Scientist: How does a small protein grip a surface where aromatic and aliphatic side chains lie among charged and polar ones? That is the problem posed by this site on a virulence factor domain-containing protein from a Chloroflexota bacterium.

The target sequence is: MTTYQMLTWHGIPTGVKAKDEHGEARQNLPIRFQAAVDAVATAVGHTETTAYLAGWQWSEPAERDGSAEEVARAVADELVAEYSPERIKALRHEIEQRLRVDADH

The starting minibinder is: GSYEEEMEKYKKIIEKISKKYGLNLRFVDLEEGMGRKFKKEPPPTEEQKKILKKAYEAVKQAQNFVLKIPLPGGGSIYVPHAELLKIAEEQ

Modelled complex:
């Protein structure tokens, strides 16, 4: 049994962390995900250190069969498939609108 | 694993740049800064930004990291990926 979490910036995934009885494994997503984070951060003015870092979260832990390395890789592959470039564009706009509304407060 | 090998590669690259240009600069995991509220540290100086541009160009394919400049009196300047990109474009 392996526990895993996704690394996200306001919902944009960039990596996976998985843990089993033997240790921890990490898998980064392709760089286009980091590029999307940076594009949104720039658009909403969240590039300075405090604001940028505040956007990062680990998701709630979930469980999956397999070794930590197998799970991290499998979850990362599923995220890449789920978050097409088109889906990322849509998600980017959703985040920009939410963060601009909050900033106007 | 390959994640750990990539992290060690980038740490070594940043160590070489730190030595070459005389700026105490460290490559660290993004998790080190996640969720923490930092006191406002001074921004990097213009001299430091020139070195940070060189560091960024050397590690720009890296992900989920921050660059760290420990300060002599305590505290550290953290420069995450988005800010590094901005610095590199300005320099």

Colleague: It has to cover the greasy patches while giving buried polar groups a partner. All structures and changes in binding here are predictions, not measurements. Each trial mutates the best binder so far, the reference, and is compared with it.

Scientist: What does Met34Lys do, in a binder loop?

Colleague: Predicted affinity falls sharply. Methionine lies against target Leu7, Trp56 and Gln57, and the variant has no reliable pose. A charge is probably costly on this largely nonpolar patch.

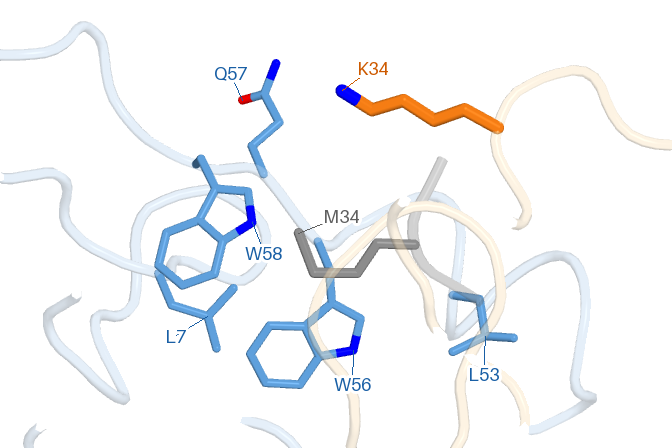
Met34Lys near target Leu7, Trp56 and Gln57, with the old side chain gray, the new one orange and target residues blue. Throughout, dashed lines are the polar contacts of just the one model drawn; the text counts only contacts that most of the models share.

Scientist: And Asp29Gln with Lys86His?

Colleague: They are predicted to impair binding severely, leaving the pose uncertain. Asp29, on the first strand, forms a salt bridge with target Arg26, while Lys86 only grazes target Thr47. Losing the charge pair is the likelier cause, though it isn't isolated.

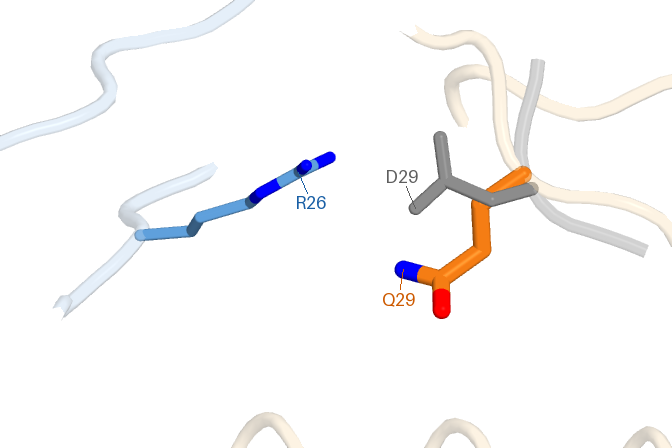
Asp29Gln beside target Arg26.

Scientist: What about Glu31Leu with Met34Thr, in the same loop?

Colleague: Predicted affinity falls. Leucine packs against target Leu7, Gly15, Arg26 and Trp58, but gives up glutamate's salt bridges to Lys17 and Arg26 and its hydrogen bond to Trp58. Threonine hydrogen-bonds to target Lys17 and touches Trp58, abandoning methionine's patch. The new contacts apparently don't repay the losses.

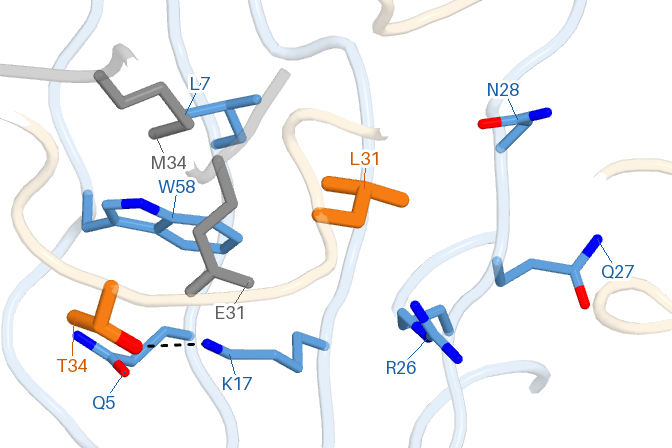
Glu31Leu and Met34Thr among target Leu7, Lys17, Arg26 and Trp58.

Scientist: How does Leu30Trp fare?

Colleague: Predicted affinity drops steeply, and no dependable pose emerges. The loop's leucine rests on target Trp56, where a bulky indole may not fit.

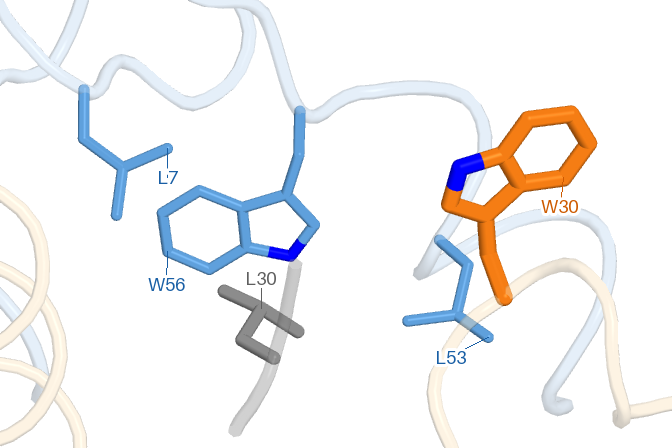
Leu30Trp near target Leu7, Leu53 and Trp56.

Scientist: What of Tyr3Glu, in the first helix?

Colleague: It is predicted to impair binding greatly. Tyrosine lies against target Arg26 and Asn28, whereas the variant can't be placed with confidence. Glutamate could in principle pair with arginine, but the ring's broad surface seems to matter more.

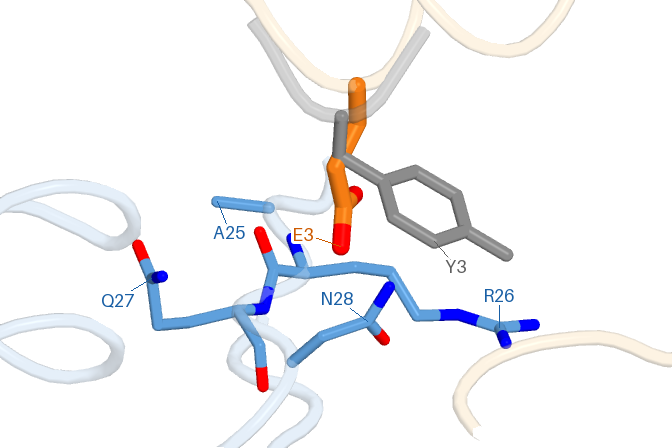
Tyr3Glu beside target Arg26 and Asn28.

Scientist: And Gly35Val?

Colleague: Predicted affinity falls a long way, with no trustworthy pose. Gly35 has no lasting target contact, so contacts don't explain this. The loop may need glycine's backbone freedom or small size.

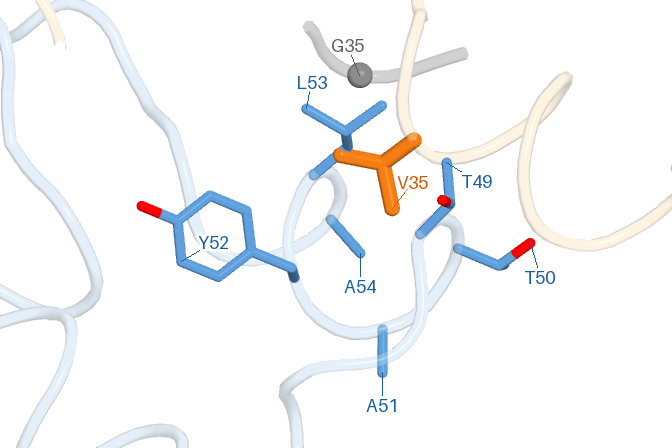
Gly35Val with target residues Thr49 through Ala54.

Scientist: What happens with Val66Met and Glu83Gln?

Colleague: Predicted affinity rises sharply, and this becomes the reference. On the second strand, valine hardly reaches target Leu53, while the longer methionine packs against it. In the third helix, glutamine trades glutamate's hydrogen bond to target Thr49 for one to the Thr47 backbone. Binder Leu85 also meets target Asp38. Better nonpolar coverage and less negative charge near an acidic surface could both help, but the credit can't be divided.

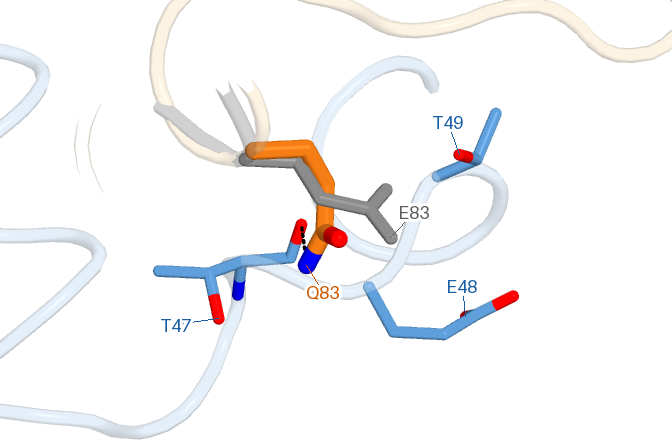
Glu83Gln near target Thr47, Glu48 and Thr49.

Scientist: How about Glu4Arg with Pro80Met?

Colleague: The pair is predicted to impair binding. Glu4 only brushes target Glu24, and arginine finds no steady partner. Methionine keeps proline's contacts with target Thr49 and Tyr52 and adds Leu53, but binder Tyr78 loses its backbone hydrogen bond to Thr49. Proline's rigidity may hold that loop in position, though either mutation could be responsible.

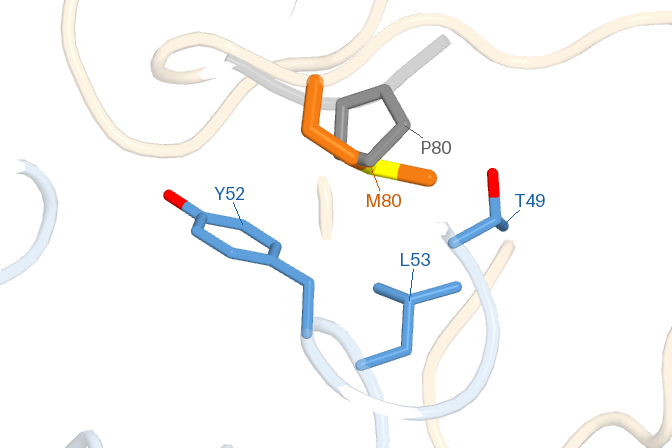
Pro80Met against target Thr49, Tyr52 and Leu53.

Scientist: And Gln63Ser, in a loop?

Colleague: Predicted affinity rises, making this the reference. Glutamine packs against target Asn28 and Ile31 and hydrogen-bonds to the Leu29 and Ile31 backbone; serine keeps only the Asn28 contact. However, binder Asn64 and Ala82 gain backbone hydrogen bonds to target Gln34 and Asp38, respectively, and Gln83 switches from target Thr47 to Thr49. The smaller side chain may let its neighbors settle better.

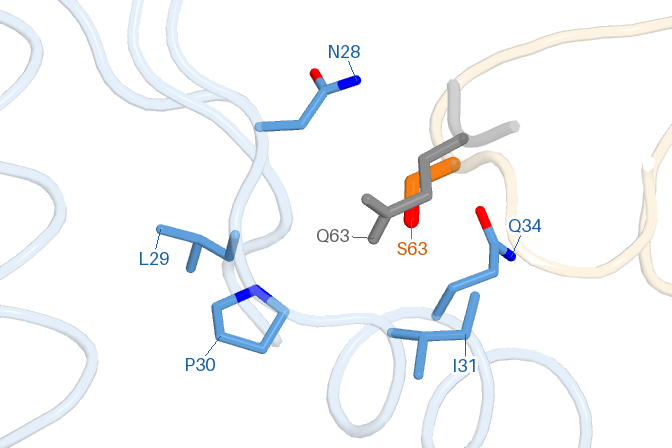
Gln63Ser beside target Asn28, Leu29, Ile31 and Gln34.

Scientist: What does Gln83Lys do?

Colleague: Predicted affinity holds about level, so the reference stays. Lysine gives up the hydrogen bond to target Thr49 and only skims that stretch, suggesting the bond contributes little.

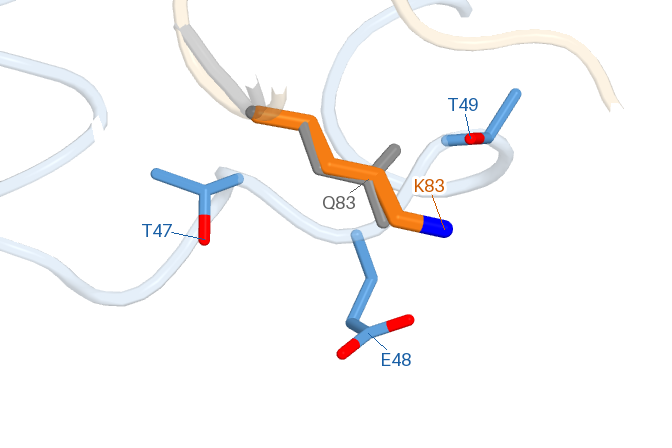
Gln83Lys near target Thr47, Glu48 and Thr49.

Scientist: And His81Arg, in the third helix?

Colleague: Binding is predicted to stay much the same. Both side chains lie against target Gln34, and histidine's hydrogen bond to target Asp38 becomes a salt bridge. Binder Ala82 loses its backbone bond to Asp38, perhaps cancelling any gain.

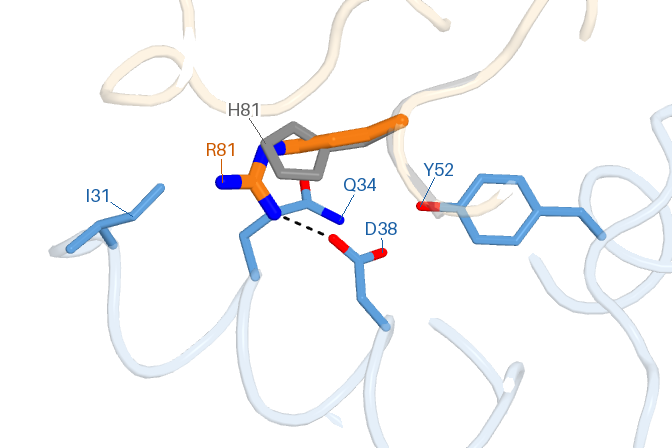
His81Arg beside target Gln34 and Asp38.

Scientist: What if His81Arg and Gln83Lys come together?

Colleague: Predicted affinity is essentially unchanged. Arginine again pairs with target Asp38, while the hydrogen bonds from binder positions 82 and 83 go. Extra positive charge here seems to bring no net benefit.

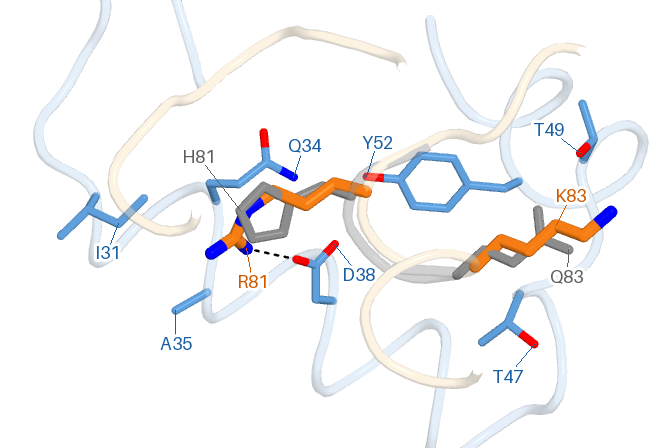
His81Arg and Gln83Lys near target Gln34, Asp38, Thr47 and Thr49.

Scientist: How do Lys60Gln and Pro80Gln fare?

Colleague: They are predicted to impair binding heavily, and the pose becomes unreliable. Lys60 scarcely touches target Ile31, whereas Pro80 sits against target Thr49 and Tyr52. That points toward losing the proline, without proving it.

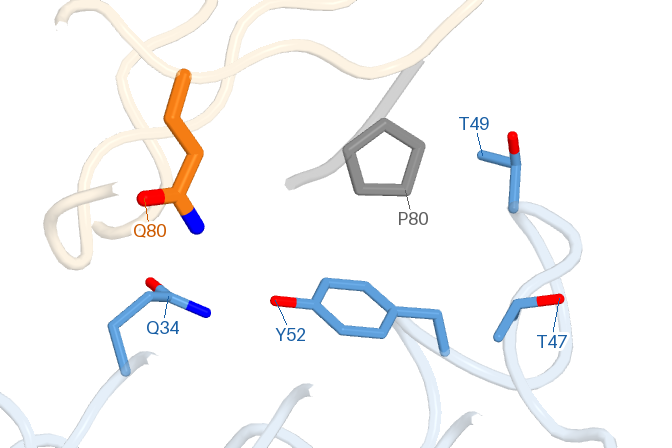
Pro80Gln near target Thr49 and Tyr52.

Scientist: What about Asp29Glu with Phe38Ala?

Colleague: Predicted affinity plunges, with no convincing pose. Glutamate keeps the charge but may misalign the salt bridge to target Arg26. Alanine removes a loop's aromatic ring from target Thr49 and Leu53. Either could account for it.

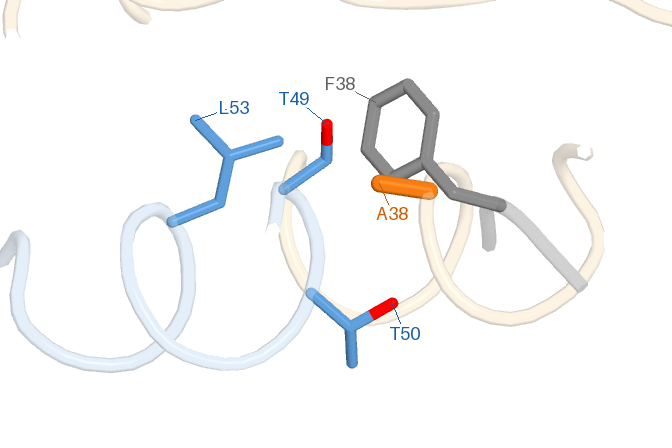
Phe38Ala beside target Thr49, Thr50 and Leu53.

Scientist: And His81Tyr with Gln83Ala?

Colleague: Predicted affinity falls drastically, and the binder's placement is uncertain. The original residues hydrogen-bond to target Asp38 and Thr49. Since lysine at 83 gives up its bond harmlessly, tyrosine is the stronger suspect, perhaps fitting poorly against Asp38.

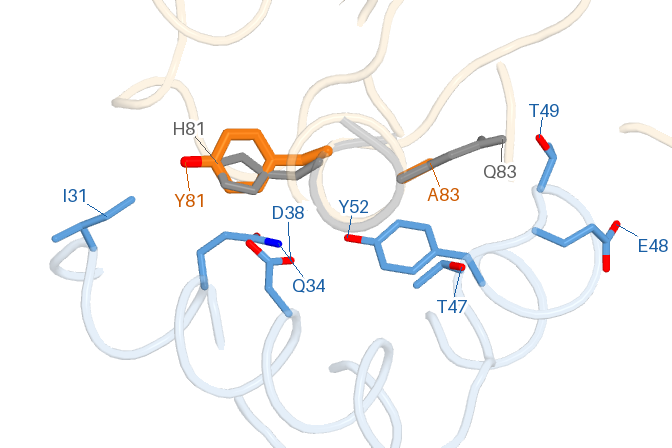
His81Tyr and Gln83Ala near target Gln34, Asp38 and Thr49.

Scientist: What comes of Met34Thr with Pro80Ser?

Colleague: They are predicted to impair binding profoundly, leaving no credible pose. Small polar residues replace the side chains covering target Leu7 and Trp56 in one region and Tyr52 in another. Both changes plausibly cost nonpolar packing.

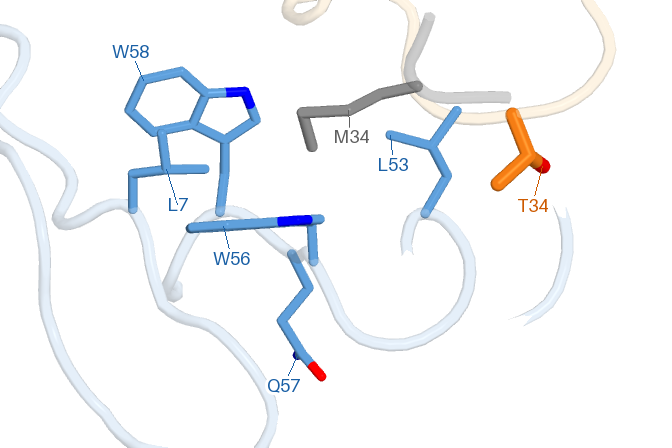
Met34Thr near target Leu7, Trp56 and Gln57.

Scientist: And Ala82Ser, in the third helix?

Colleague: Predicted affinity falls. Serine keeps alanine's packing against target Asp38, Thr47 and Tyr52 and its backbone bond, and even adds a hydrogen bond to Asp38. The contacts don't explain the loss; burying a hydroxyl or weakening the helix might.

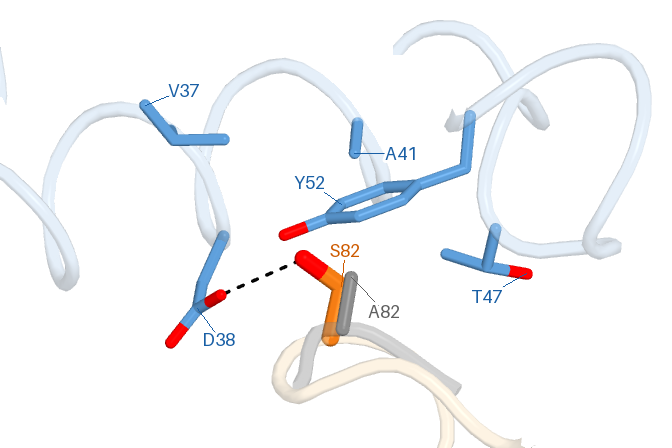
Ala82Ser among target Asp38, Thr47 and Tyr52.

Scientist: What does Gly1Glu with His81Arg do?

Colleague: Predicted affinity hardly moves. Neither residue at the binder's tip engages the target steadily, and arginine again gains a salt bridge to target Asp38 as Ala82's backbone bond disappears.

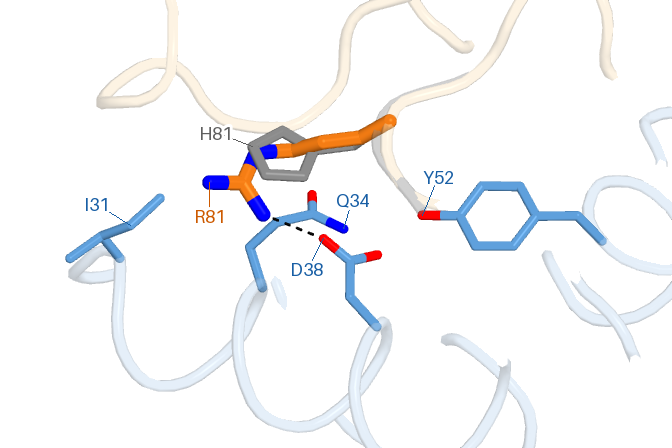
His81Arg near target Ile31, Gln34, Asp38 and Tyr52.

Scientist: And Tyr3Leu with Asp29Gly?

Colleague: A large fall in affinity is predicted, with the pose unresolved. Target Arg26 would lose both the ring against it and an acidic partner, although the two effects can't be separated.

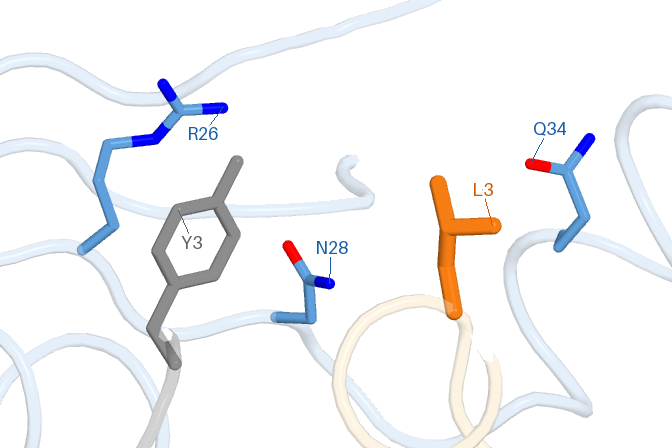
Tyr3Leu beside target Arg26 and Asn28.

Scientist: Which design is best overall?

Colleague: The one carrying Val66Met, Glu83Gln and Gln63Ser. Its predicted affinity is far above the starting design's, and its interface is modelled with confidence.

Its sequence is: GSYEEEMEKYKKIIEKISKKYGLNLRFVDLEEGMGRKFKKEPPPTEEQKKILKKAYEAVKQASNFMLKIPLPGGGSIYVPHAQLLKIAEEQ

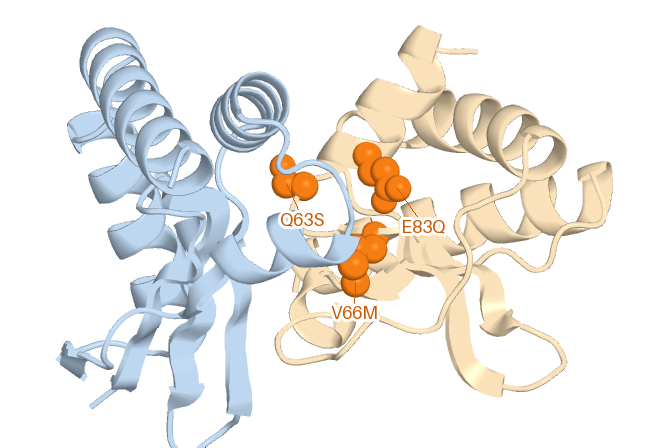
The final complex, with the target pale blue, the binder pale orange and side chains that differ from the start as orange spheres.

Scientist: So what does this target want from a binder?

Colleague: The predictions favor well-fitted nonpolar side chains on its greasy patches: binder Leu30 and Met34 at target Trp56, Phe38 and Met66 at Leu53, and Pro80 and Ala82 at Tyr52. They favor acidic Asp29 and Glu31 facing target Arg26 and Lys17, with Tyr3's ring alongside. Support for positions 29, 31, 38, 66 and 80 comes from paired mutations, so it is less direct.

In the binder's loops, they prefer glycine at 35 and a small serine at 63, beside Asn64, which hydrogen-bonds to target Thr14 and Asn28. Histidine or arginine at 81 suits target Asp38, and glutamine or lysine serves at 83. They disfavor charge at 34, extra bulk at 30 or 35, a hydroxyl at 82 and losing the ring at 3. An added hydrogen bond or salt bridge need not raise predicted affinity, so each is best judged together with what its neighbors gain or lose.